# Mutating a minibinder against a Deinococcus peroxiredoxin

The target was a thioredoxin-dependent peroxiredoxin from Deinococcus.

Target sequence: MTIQVGDLAPDVPDTTPPLALSAWRGQWVVLFFFPRAHATHCQMQARRFQALMPEFQALGANIVGVSSDTGAQQMTFRDVCRVSFPLLSDAGERIGGVYGVLEDAVVEDEETRRLKRQTFLIDPQGVVVEHWTEVDPNTHAGEVLAALRQHEAPLA

Starting binder sequence: DDDDESEAELARDILEFLEEIEAGEGSADDAEFLLRILRRLKRKYNSSFFEELLKRYKAFMDQ

A model of the two together, with the target as the first chain:
């Protein structure tokens, strides 16, 4: 089953660390998936999110990043990008499986799997309200913020 | 080993980021991040394009 706009965004509690979106009820969650922590585009995307963190926080939004990398690789990524938001290791492919964002890849005749570069915007009730399957790492964080602002417009 | 990153796409995206910073967008942290990325890409690809972008960006920062 594929997570669609209008669905309740599931928790994935059986990972380390768990994806526990239910802990953020009452707030927005930007859940973004990226394929590899060492890739320059992934680092640009994360840096762009971090640069806008104060604006996301002002709108009551949390950011969570998920990649296939080990915890150690994500610590290096955090240091390079100077990010303060949570990063979850999905080396076991549990989160990617639940969210339907795994893709098969063949590198030098070796089969492998990686997370697609996709993002979900999840509202304060835990409902997916936006899903981006085409992500430009250079502009995406601003695109998400603009969408969030449309959902949170103070005067309708 | 970065199969989903072409040098041409990186060059385009980095140039866009650089132009944004030159136009006054972004924070000091963004400016420092861009410098680190340009140094790394120059080393990784050993290309005149990233060398020239790095020179352009350093000249911008010196103003």
């Amino acid at each position: 089953m594929t997570i669609q706009v209008g669905d309740l965004a599931p928790d994935v509690p059986d990972t380390t660390p768990p994806l526990a979106l239910s802990a953020w009820r009452g707030q927005w969650v930007v859940l973004f998936f990226f394929p590899r922590a060492h890739a320059t585009h992934c680092q640009m995307q994360a840096r762009r999110f971090q640069a806008l963190m104060p604006e996301f926080q002002a709108l009551g939004a949390n950011i969570v990043g998920v990649s296939s990398d080990t915890g150690a690789q994500q610590m290096t990524f955090r240091d390079v990008c100077r990010v303060s938001f949570p990063l979850l290791s999905d080396a076991g492919e549990r989160i990617g499986g639940v969210y339907g964002v795994l893709e098969d890849a063949v590198v030098e005749d070796e089969e492998t799997r990686r997370l697609k570069r996709q993002t979900f915007l999840i509202d304060p009730q835990g409902v997916v309200v936006e899903h981006w399957t085409e992500v430009d790492p250079n502009t995406h964080a601003g695109e998400v913020l603009a969408a969030l602002r449309q959902h949170e417009a103070p005067l309708a | 080993d970065d199969d989903d990153e072409s040098e041409a796409e990186l060059a385009r995206d980095i140039l866009e980021f650089l132009e944004e910073i030159e136009a006054g967008e972004g924070s000091a942290d963004d400016a420092e991040f861009l410098l680190r990325i340009l140094r790394r890409l120059k080393r990784k690809y050993n290309s005149s394009f990233f060398e020239e972008l790095l020179k352009r960006y350093k000249a911008f920062m010196d103003q």

All structures and binding outcomes here were predicted by computer, and none was measured.

1. The first variant carried Glu5Gln, in the binder's N-terminal loop, and predicted affinity was essentially unchanged. The glutamate had rested against target Ala39, Thr40 and His41, hydrogen bonding to the backbone of Thr40 and His41. Glutamine kept only a contact with His41, so the lost bonds apparently mattered little here. The starting design remained the parent sequence.

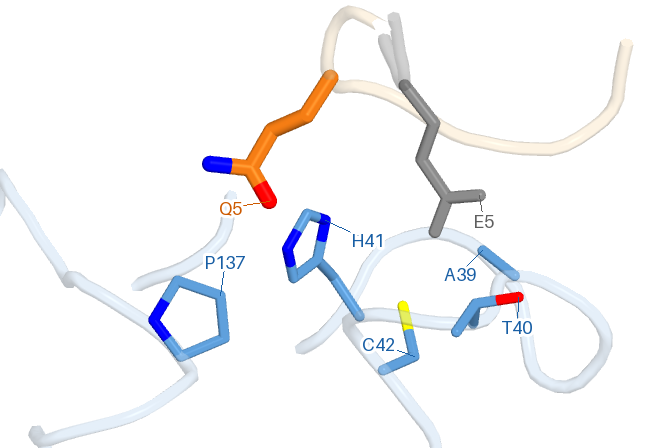
Glu5Gln beside target Ala39, Thr40 and His41, with the old side chain in gray, the new one in orange and target residues in blue. Only one of the repeated predictions is pictured each time, with dashes for its possible hydrogen bonds; the text goes by what most predictions agree on, which may be fewer bonds.

2. Phe17Met, in helix 1, gave much higher predicted affinity and became the parent sequence. Both side chains lay against target Arg48. Nearby, binder Asp13 shifted its packing from target His41 to Met44, and binder Asp29 settled against target Arg82. A flexible methionine may have let the helices seat better than a rigid ring did, though its own contacts did not explain so large a gain.

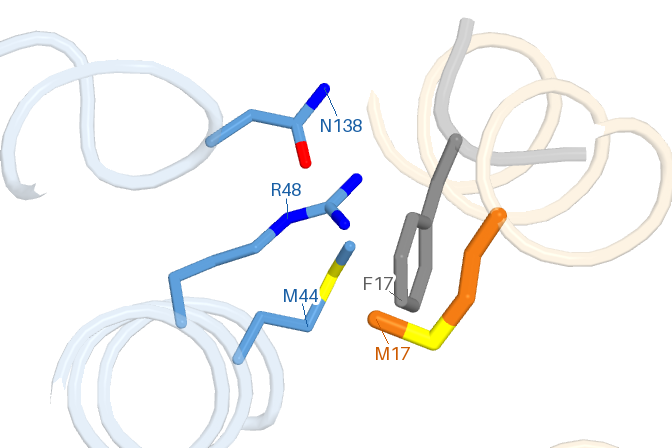
Phe17Met with target Met44, Arg48 and Asn138.

3. For Glu32Asp/Phe33Met, in helix 2, the predicted effect was strongly negative, and the pair was dropped. Position 32 made no lasting contact with either side chain. Binder Phe33 had nestled among target Gln43, Met44, Arg47, Val80 and Cys81, whereas methionine missed Met44 and Val80. Poorer filling of this partly hydrophobic patch was the likely cause, although the mutations were not tested separately.

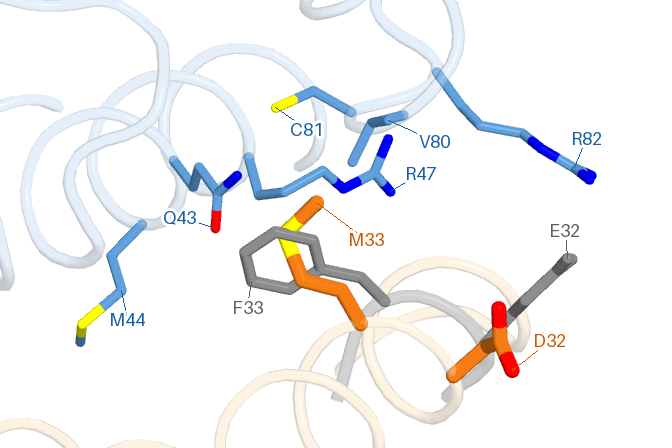
Glu32Asp/Phe33Met with target Gln43, Met44, Arg47, Val80, Cys81 and Arg82.

4. Asp30Gln, also in helix 2, made predicted affinity far lower and was not kept. The aspartate had formed a salt bridge with target Arg47, and with neutral glutamine the binder could not be placed reliably on the target. As this was a single mutation, it suggested that the charge pair helped anchor the complex.

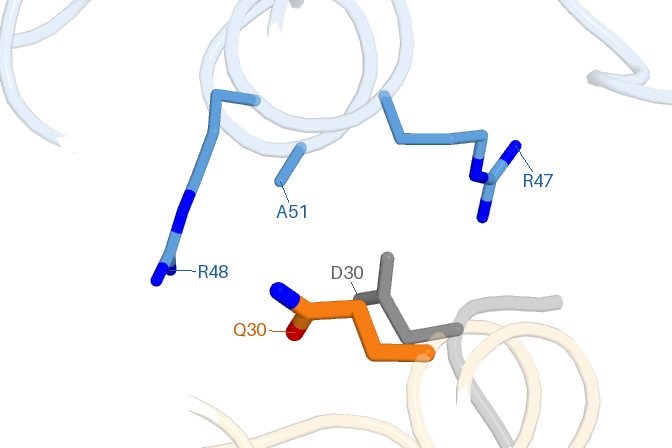
Asp30Gln with target Arg47, Arg48 and Ala51.

5. With Glu5Met/Arg36Gln, predicted affinity was lower, so the parent sequence stood. In the loop, methionine touched target His41 but lacked the glutamate's hydrogen bonds to the Thr40 and His41 backbone. In helix 2, glutamine only grazed target Val80, against which the arginine had lain. Either loss could have contributed.

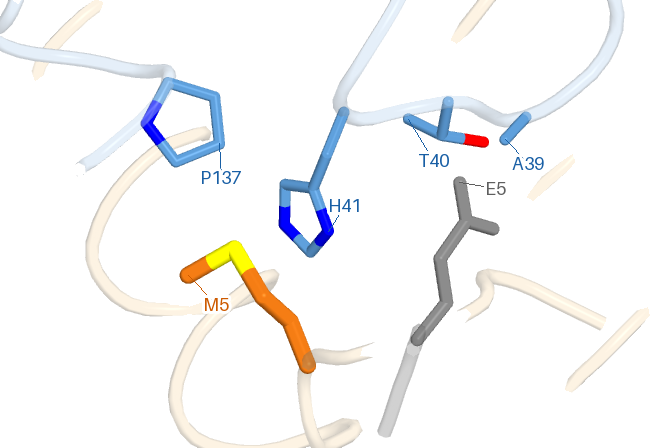
Glu5Met near target Ala39, Thr40 and His41.

6. Asp13Ser/Glu16Ile/Arg40Lys/Tyr45Leu had a positive predicted effect, and all four mutations were carried forward. In helix 1, Ser13 kept the hydrogen bond to target His41 and added one to Asn138, while binder Ile16 lay against that asparagine where glutamate had hydrogen bonded to it. In helix 2, Lys40 still bonded to target Thr40 but exchanged Gln43 for the His38 backbone. Binder loop position 45 stayed out of contact. Removing acids that began near target Asp136 may have eased repulsion, but no mutation could be credited alone.

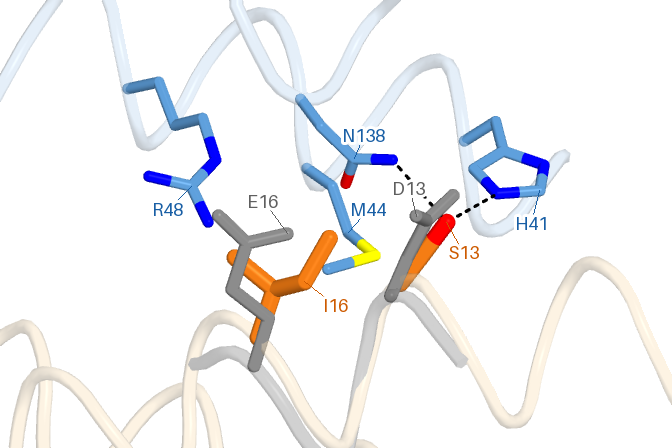
Asp13Ser/Glu16Ile with target His41, Met44, Arg48 and Asn138.

7. Asp1Asn/Glu20Gly/Arg36Ala lowered predicted affinity and was set aside. Binder Asp1 had hydrogen bonded with the target's Arg36 and His38, Glu20 in helix 1 had paired with target Arg48, and the binder's own Arg36 had reached the backbone of target Asp79. None of the replacements held a contact. Glycine also tends to destabilize a helix, which may have added to the cost.

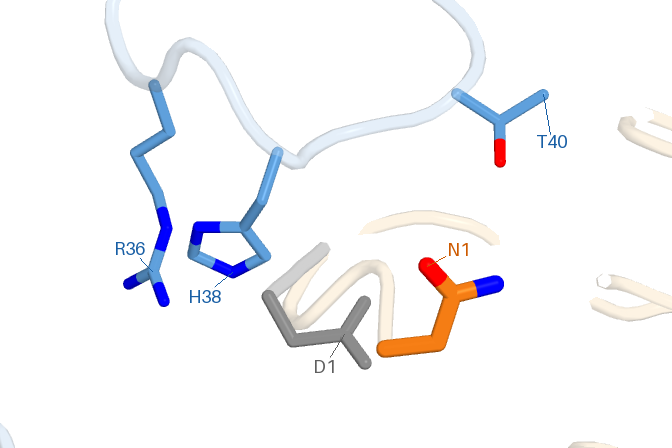
Asp1Asn with target Arg36, His38 and Thr40.

8. Next came Asp2Ser/Ile16Gln/Phe33Trp, whose predicted affinity was much lower than that of the parent sequence. Binder Ser2 let go of target Thr40, and binder Gln16 only brushed target Arg48 and Asn138. Tryptophan gained a hydrogen bond to target Gln43 and reached Thr40, but left Val80 and Cys81. The larger ring seemed to fit the site poorly, and the variant was discarded.

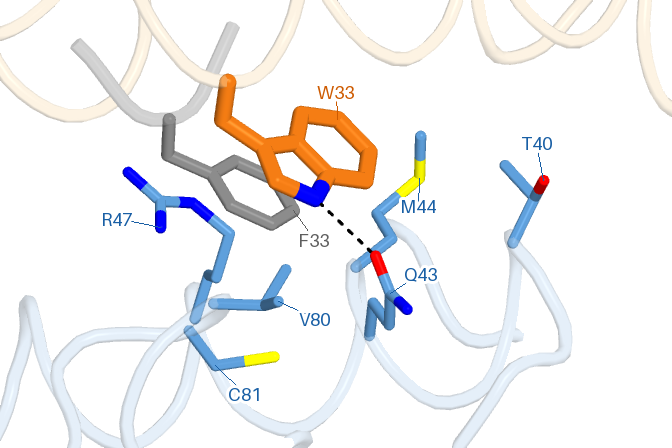
Phe33Trp with target Thr40, Gln43, Met44, Arg47, Val80 and Cys81.

9. The variant Asp1Val/Ser13Thr/Arg36Lys had a large negative predicted effect and went no further. The replaced residues had all made hydrogen bonds, binder Ser13 doing so with target His41 and Asn138. Threonine's extra methyl group might have crowded that spot, but no trustworthy bound arrangement emerged, so the cause stayed open.

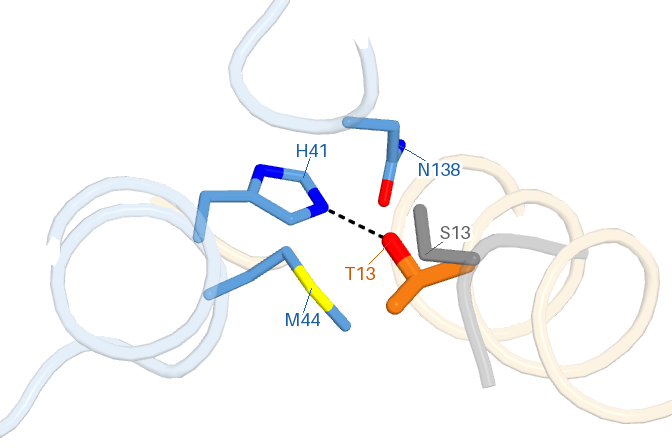
Ser13Thr with target His41, Met44 and Asn138.

10. Met17Phe restored the starting residue in helix 1, and the predicted effect was neutral. Either side chain lay against target Met44 and Arg48, and the parent sequence kept methionine. Its large earlier advantage apparently depended on the surrounding sequence, perhaps on binder positions 13 and 16, which had since changed.

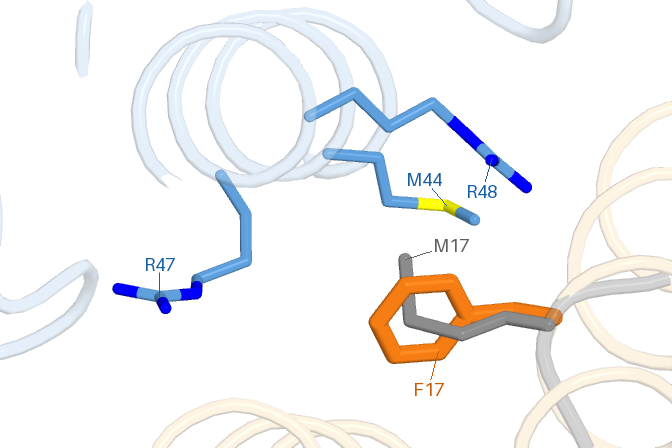
Met17Phe with target Met44, Arg47 and Arg48.

11. With Asp3Pro/Arg36Tyr, predicted affinity was higher, and this became the parent sequence. Binder Arg36 had bonded to the target Asp79 backbone but sat near the like charge of target Arg82. Tyrosine removed that charge and leaned on the target's hydrophobic Val80. Loop position 3 had no stable contact before or after, though neighboring Asp2 gained a salt bridge to target Arg114. Better chemistry in helix 2, a stiffer loop, or both could have helped.

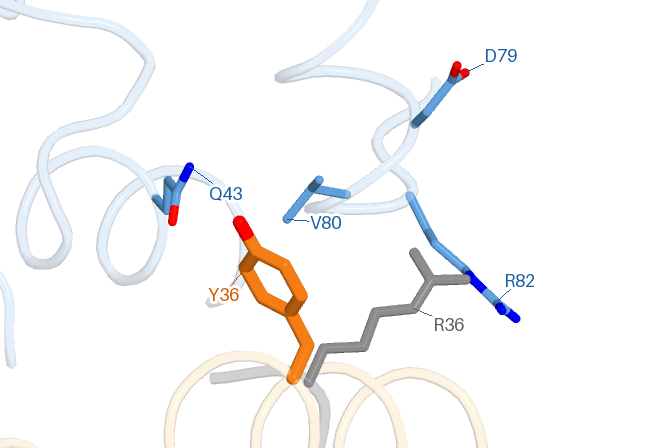
Arg36Tyr with target Gln43, Asp79, Val80 and Arg82.

12. Met17Glu/Phe33Tyr/Leu41Tyr sent predicted affinity far lower and was rejected. Binder Glu17 formed a salt bridge with target Arg48 but gave up Met44. In helix 2, Tyr33 hydrogen bonded to target Gln43 while losing Cys81, and binder Tyr41 bonded to target Thr40. Polar groups must shed water to enter an interface, and these new bonds probably did not repay that cost and the lost nonpolar contact.

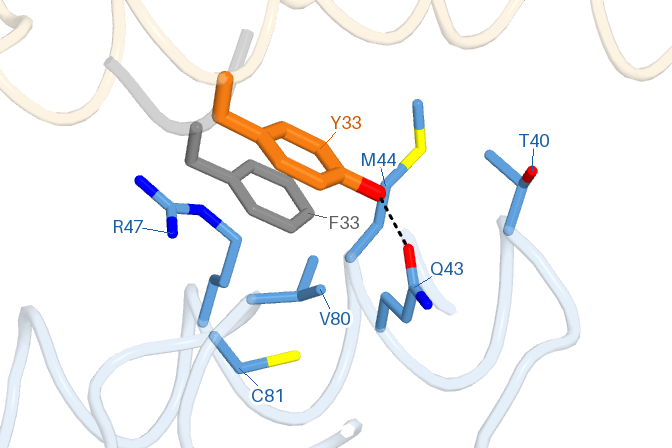
Phe33Tyr with target Gln43, Met44, Arg47, Val80 and Cys81.

13. For Asp4Gln/Ile14Met/Phe33Thr/Lys44Pro, the predicted effect was severely negative, leaving the parent sequence in place. No dependable model of the complex was obtained. Binder Asp4 had paired with target Arg117, and binder Ile14 had met target Met44. Threonine was probably too small to replace the ring at 33, and proline could have disturbed the end of helix 2, but these causes could not be separated.

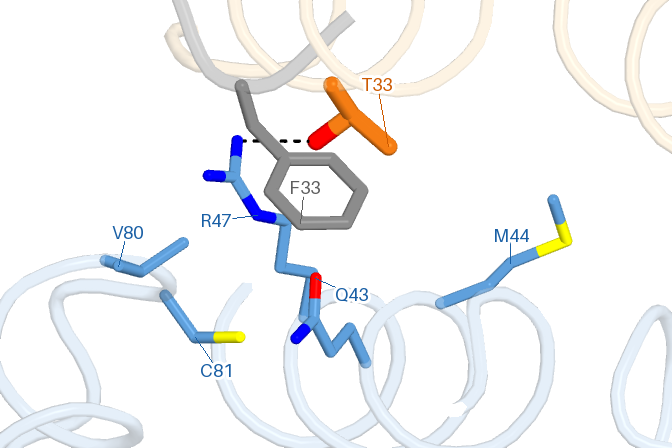
Phe33Thr with target Gln43, Met44, Arg47, Val80 and Cys81.

14. Asp1Asn/Leu41Asn left predicted affinity about level and was not adopted. Binder position 1 was by now away from the interface with either residue. In helix 2, Asn41 hydrogen bonded to target Thr40, which leucine had scarcely reached. That gain may have been offset in helix 1, where Ile14 and Met17 lost touch with target Met44 and Arg48, respectively.

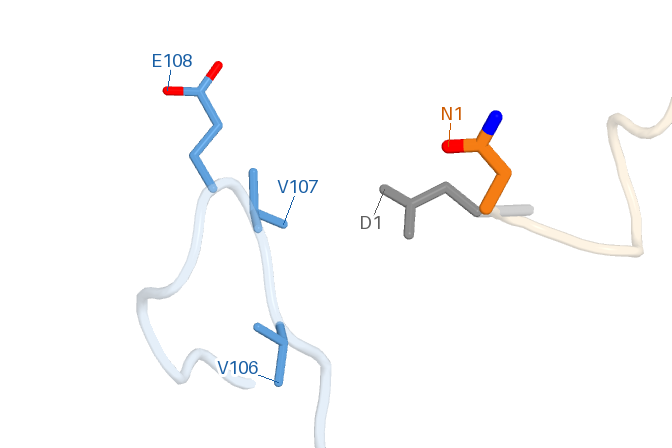
Asp1Asn with target Val106, Val107 and Glu108.

15. Arg39Asn/Ser47Pro, in helices 2 and 3, made no appreciable difference to predicted affinity. Neither position engaged the target before or after, which fitted the result, although some contacts shifted elsewhere. The parent sequence was retained.

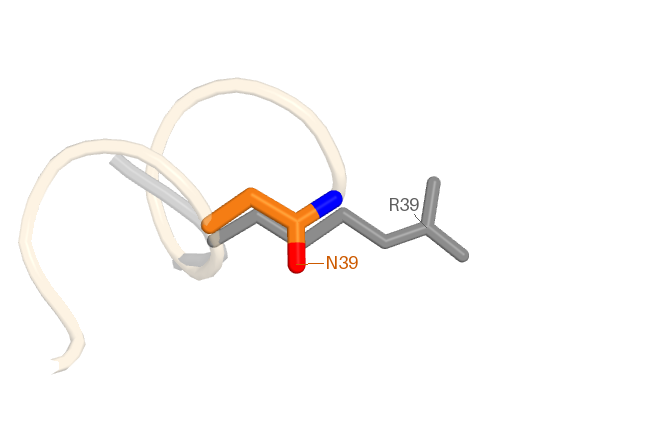
Arg39Asn on the binder, with no target residue near enough to be drawn.

16. The predicted effect of Leu10Val/Ala28Gln/Leu41Asn was positive, making it the parent sequence. In helix 1, the smaller Val10 stayed against target Thr40 but released His41. In helix 2, Asn41 again bonded to target Thr40, Gln28 made no lasting contact, and Glu32 gained a salt bridge to target Arg82. Since Leu41Asn had brought no net gain in variant 14, the benefit probably involved the other mutations or the combination.

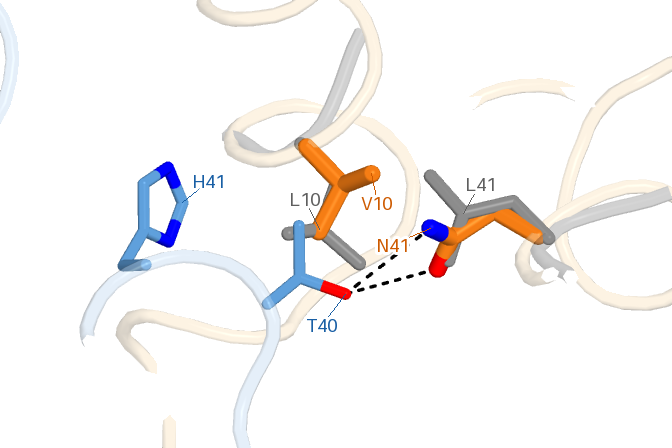
Leu10Val/Leu41Asn with target Thr40 and His41.

17. Glu20Gln/Phe33Met gave much lower predicted affinity and was abandoned. Neutral Gln20 in the binder lost the salt bridge to target Arg48. Methionine at 33 reached target Val80 this time but, as in variant 3, missed Met44. Both the lost charge pair and the lost ring were plausible causes.

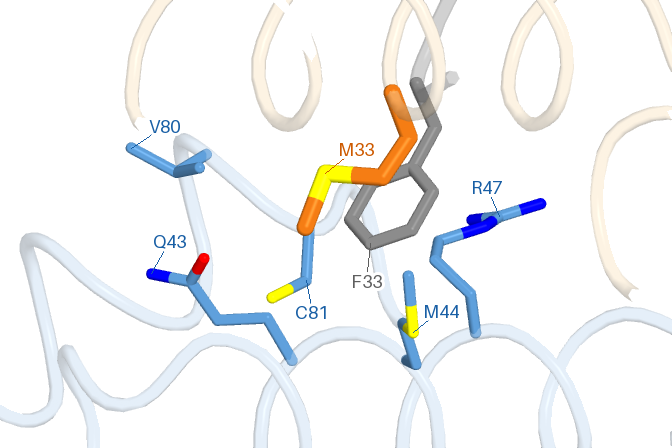
Phe33Met with target Gln43, Met44, Arg47, Val80 and Cys81.

18. With Asp2Lys/Phe33Trp, the predicted effect was sharply negative, and the parent sequence stayed. Reversing the charge at loop position 2 broke its salt bridge with target Arg114. Tryptophan touched target Val80 but lost Cys81, as it had in variant 8, which again suggested that a bigger aromatic ring did not fit the same way.

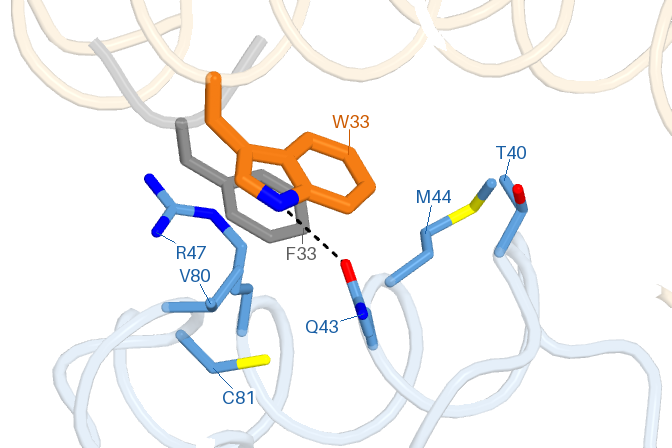
Phe33Trp among target Thr40, Gln43, Met44, Arg47, Val80 and Cys81.

19. Met17Glu/Lys40Tyr/Asn41Met made predicted affinity far lower and was not carried forward. Binder Glu17 again traded nonpolar contact with target Met44 for a salt bridge to Arg48. In helix 2, Tyr40 lost the lysine's hydrogen bonds to target Gln43 and the His38 backbone, and binder Met41 could not keep the bond to target Thr40. The variant seemed to put charge where nonpolar surface suited the target, and bulk where polar groups did.

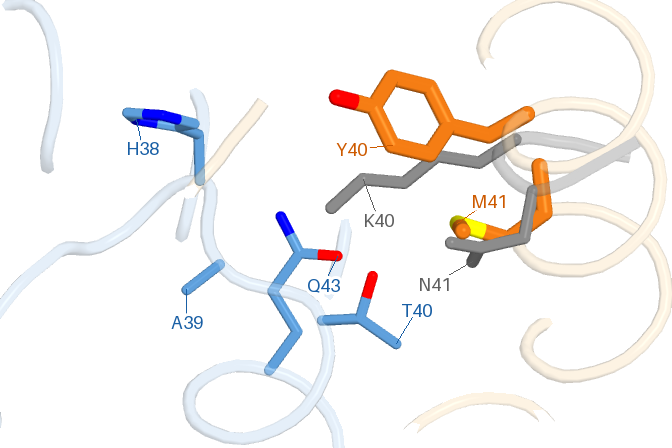
Lys40Tyr/Asn41Met with target His38, Ala39, Thr40 and Gln43.

The best design overall was variant 16, with much higher predicted affinity than the start and a confidently modelled interface. It had accumulated Asp3Pro/Leu10Val/Asp13Ser/Glu16Ile/Phe17Met/Ala28Gln/Arg36Tyr/Arg40Lys/Leu41Asn/Tyr45Leu.

Final binder sequence: DDPDESEAEVARSILIMLEEIEAGEGSQDDAEFLLYILRKNKRKLNSSFFEELLKRYKAFMDQ

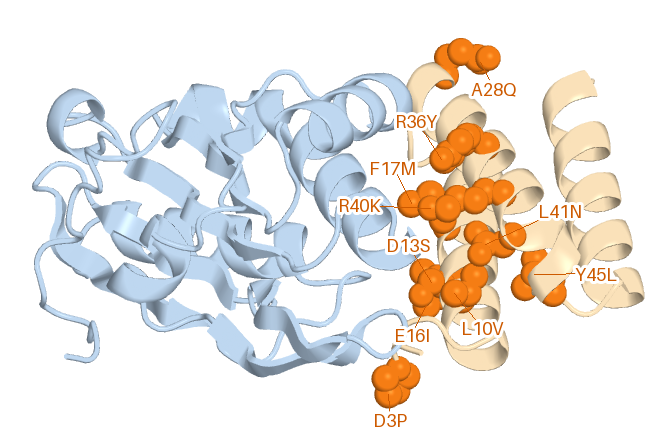
The whole final complex, with the target in pale blue, the binder in pale orange and side chains that differ from the start as orange spheres.

The predictions favored a binder with phenylalanine at position 33, seated against target Gln43, Met44, Arg47 and Cys81. Every variant with methionine, tryptophan, tyrosine or threonine there fared much worse, though each also carried other mutations. Around this center, the favored designs had uncharged side chains: methionine or phenylalanine at 17 against target Met44 and Arg48, isoleucine at 16 against target Asn138, and tyrosine at 36 against target Val80.

They also favored acids facing the target's arginines. The clearest case was binder Asp30 with target Arg47, while combined mutations supported binder Glu20 and Asp2 opposite target Arg48 and Arg114. Binder Asp29 and Glu32 both paired with target Arg82. Polar side chains at binder Ser13, Lys40 and Asn41 supplied hydrogen bonds to target His38, Thr40, Gln43, His41 and Asn138, although none was tested alone.

The changes to avoid, by these predictions, were replacing the binder's Phe33, removing the acids at 2, 20 and especially 30, and putting glutamate at 17. A new hydrogen bond or salt bridge was no assurance of higher predicted affinity, particularly when it came with the loss of a nonpolar contact.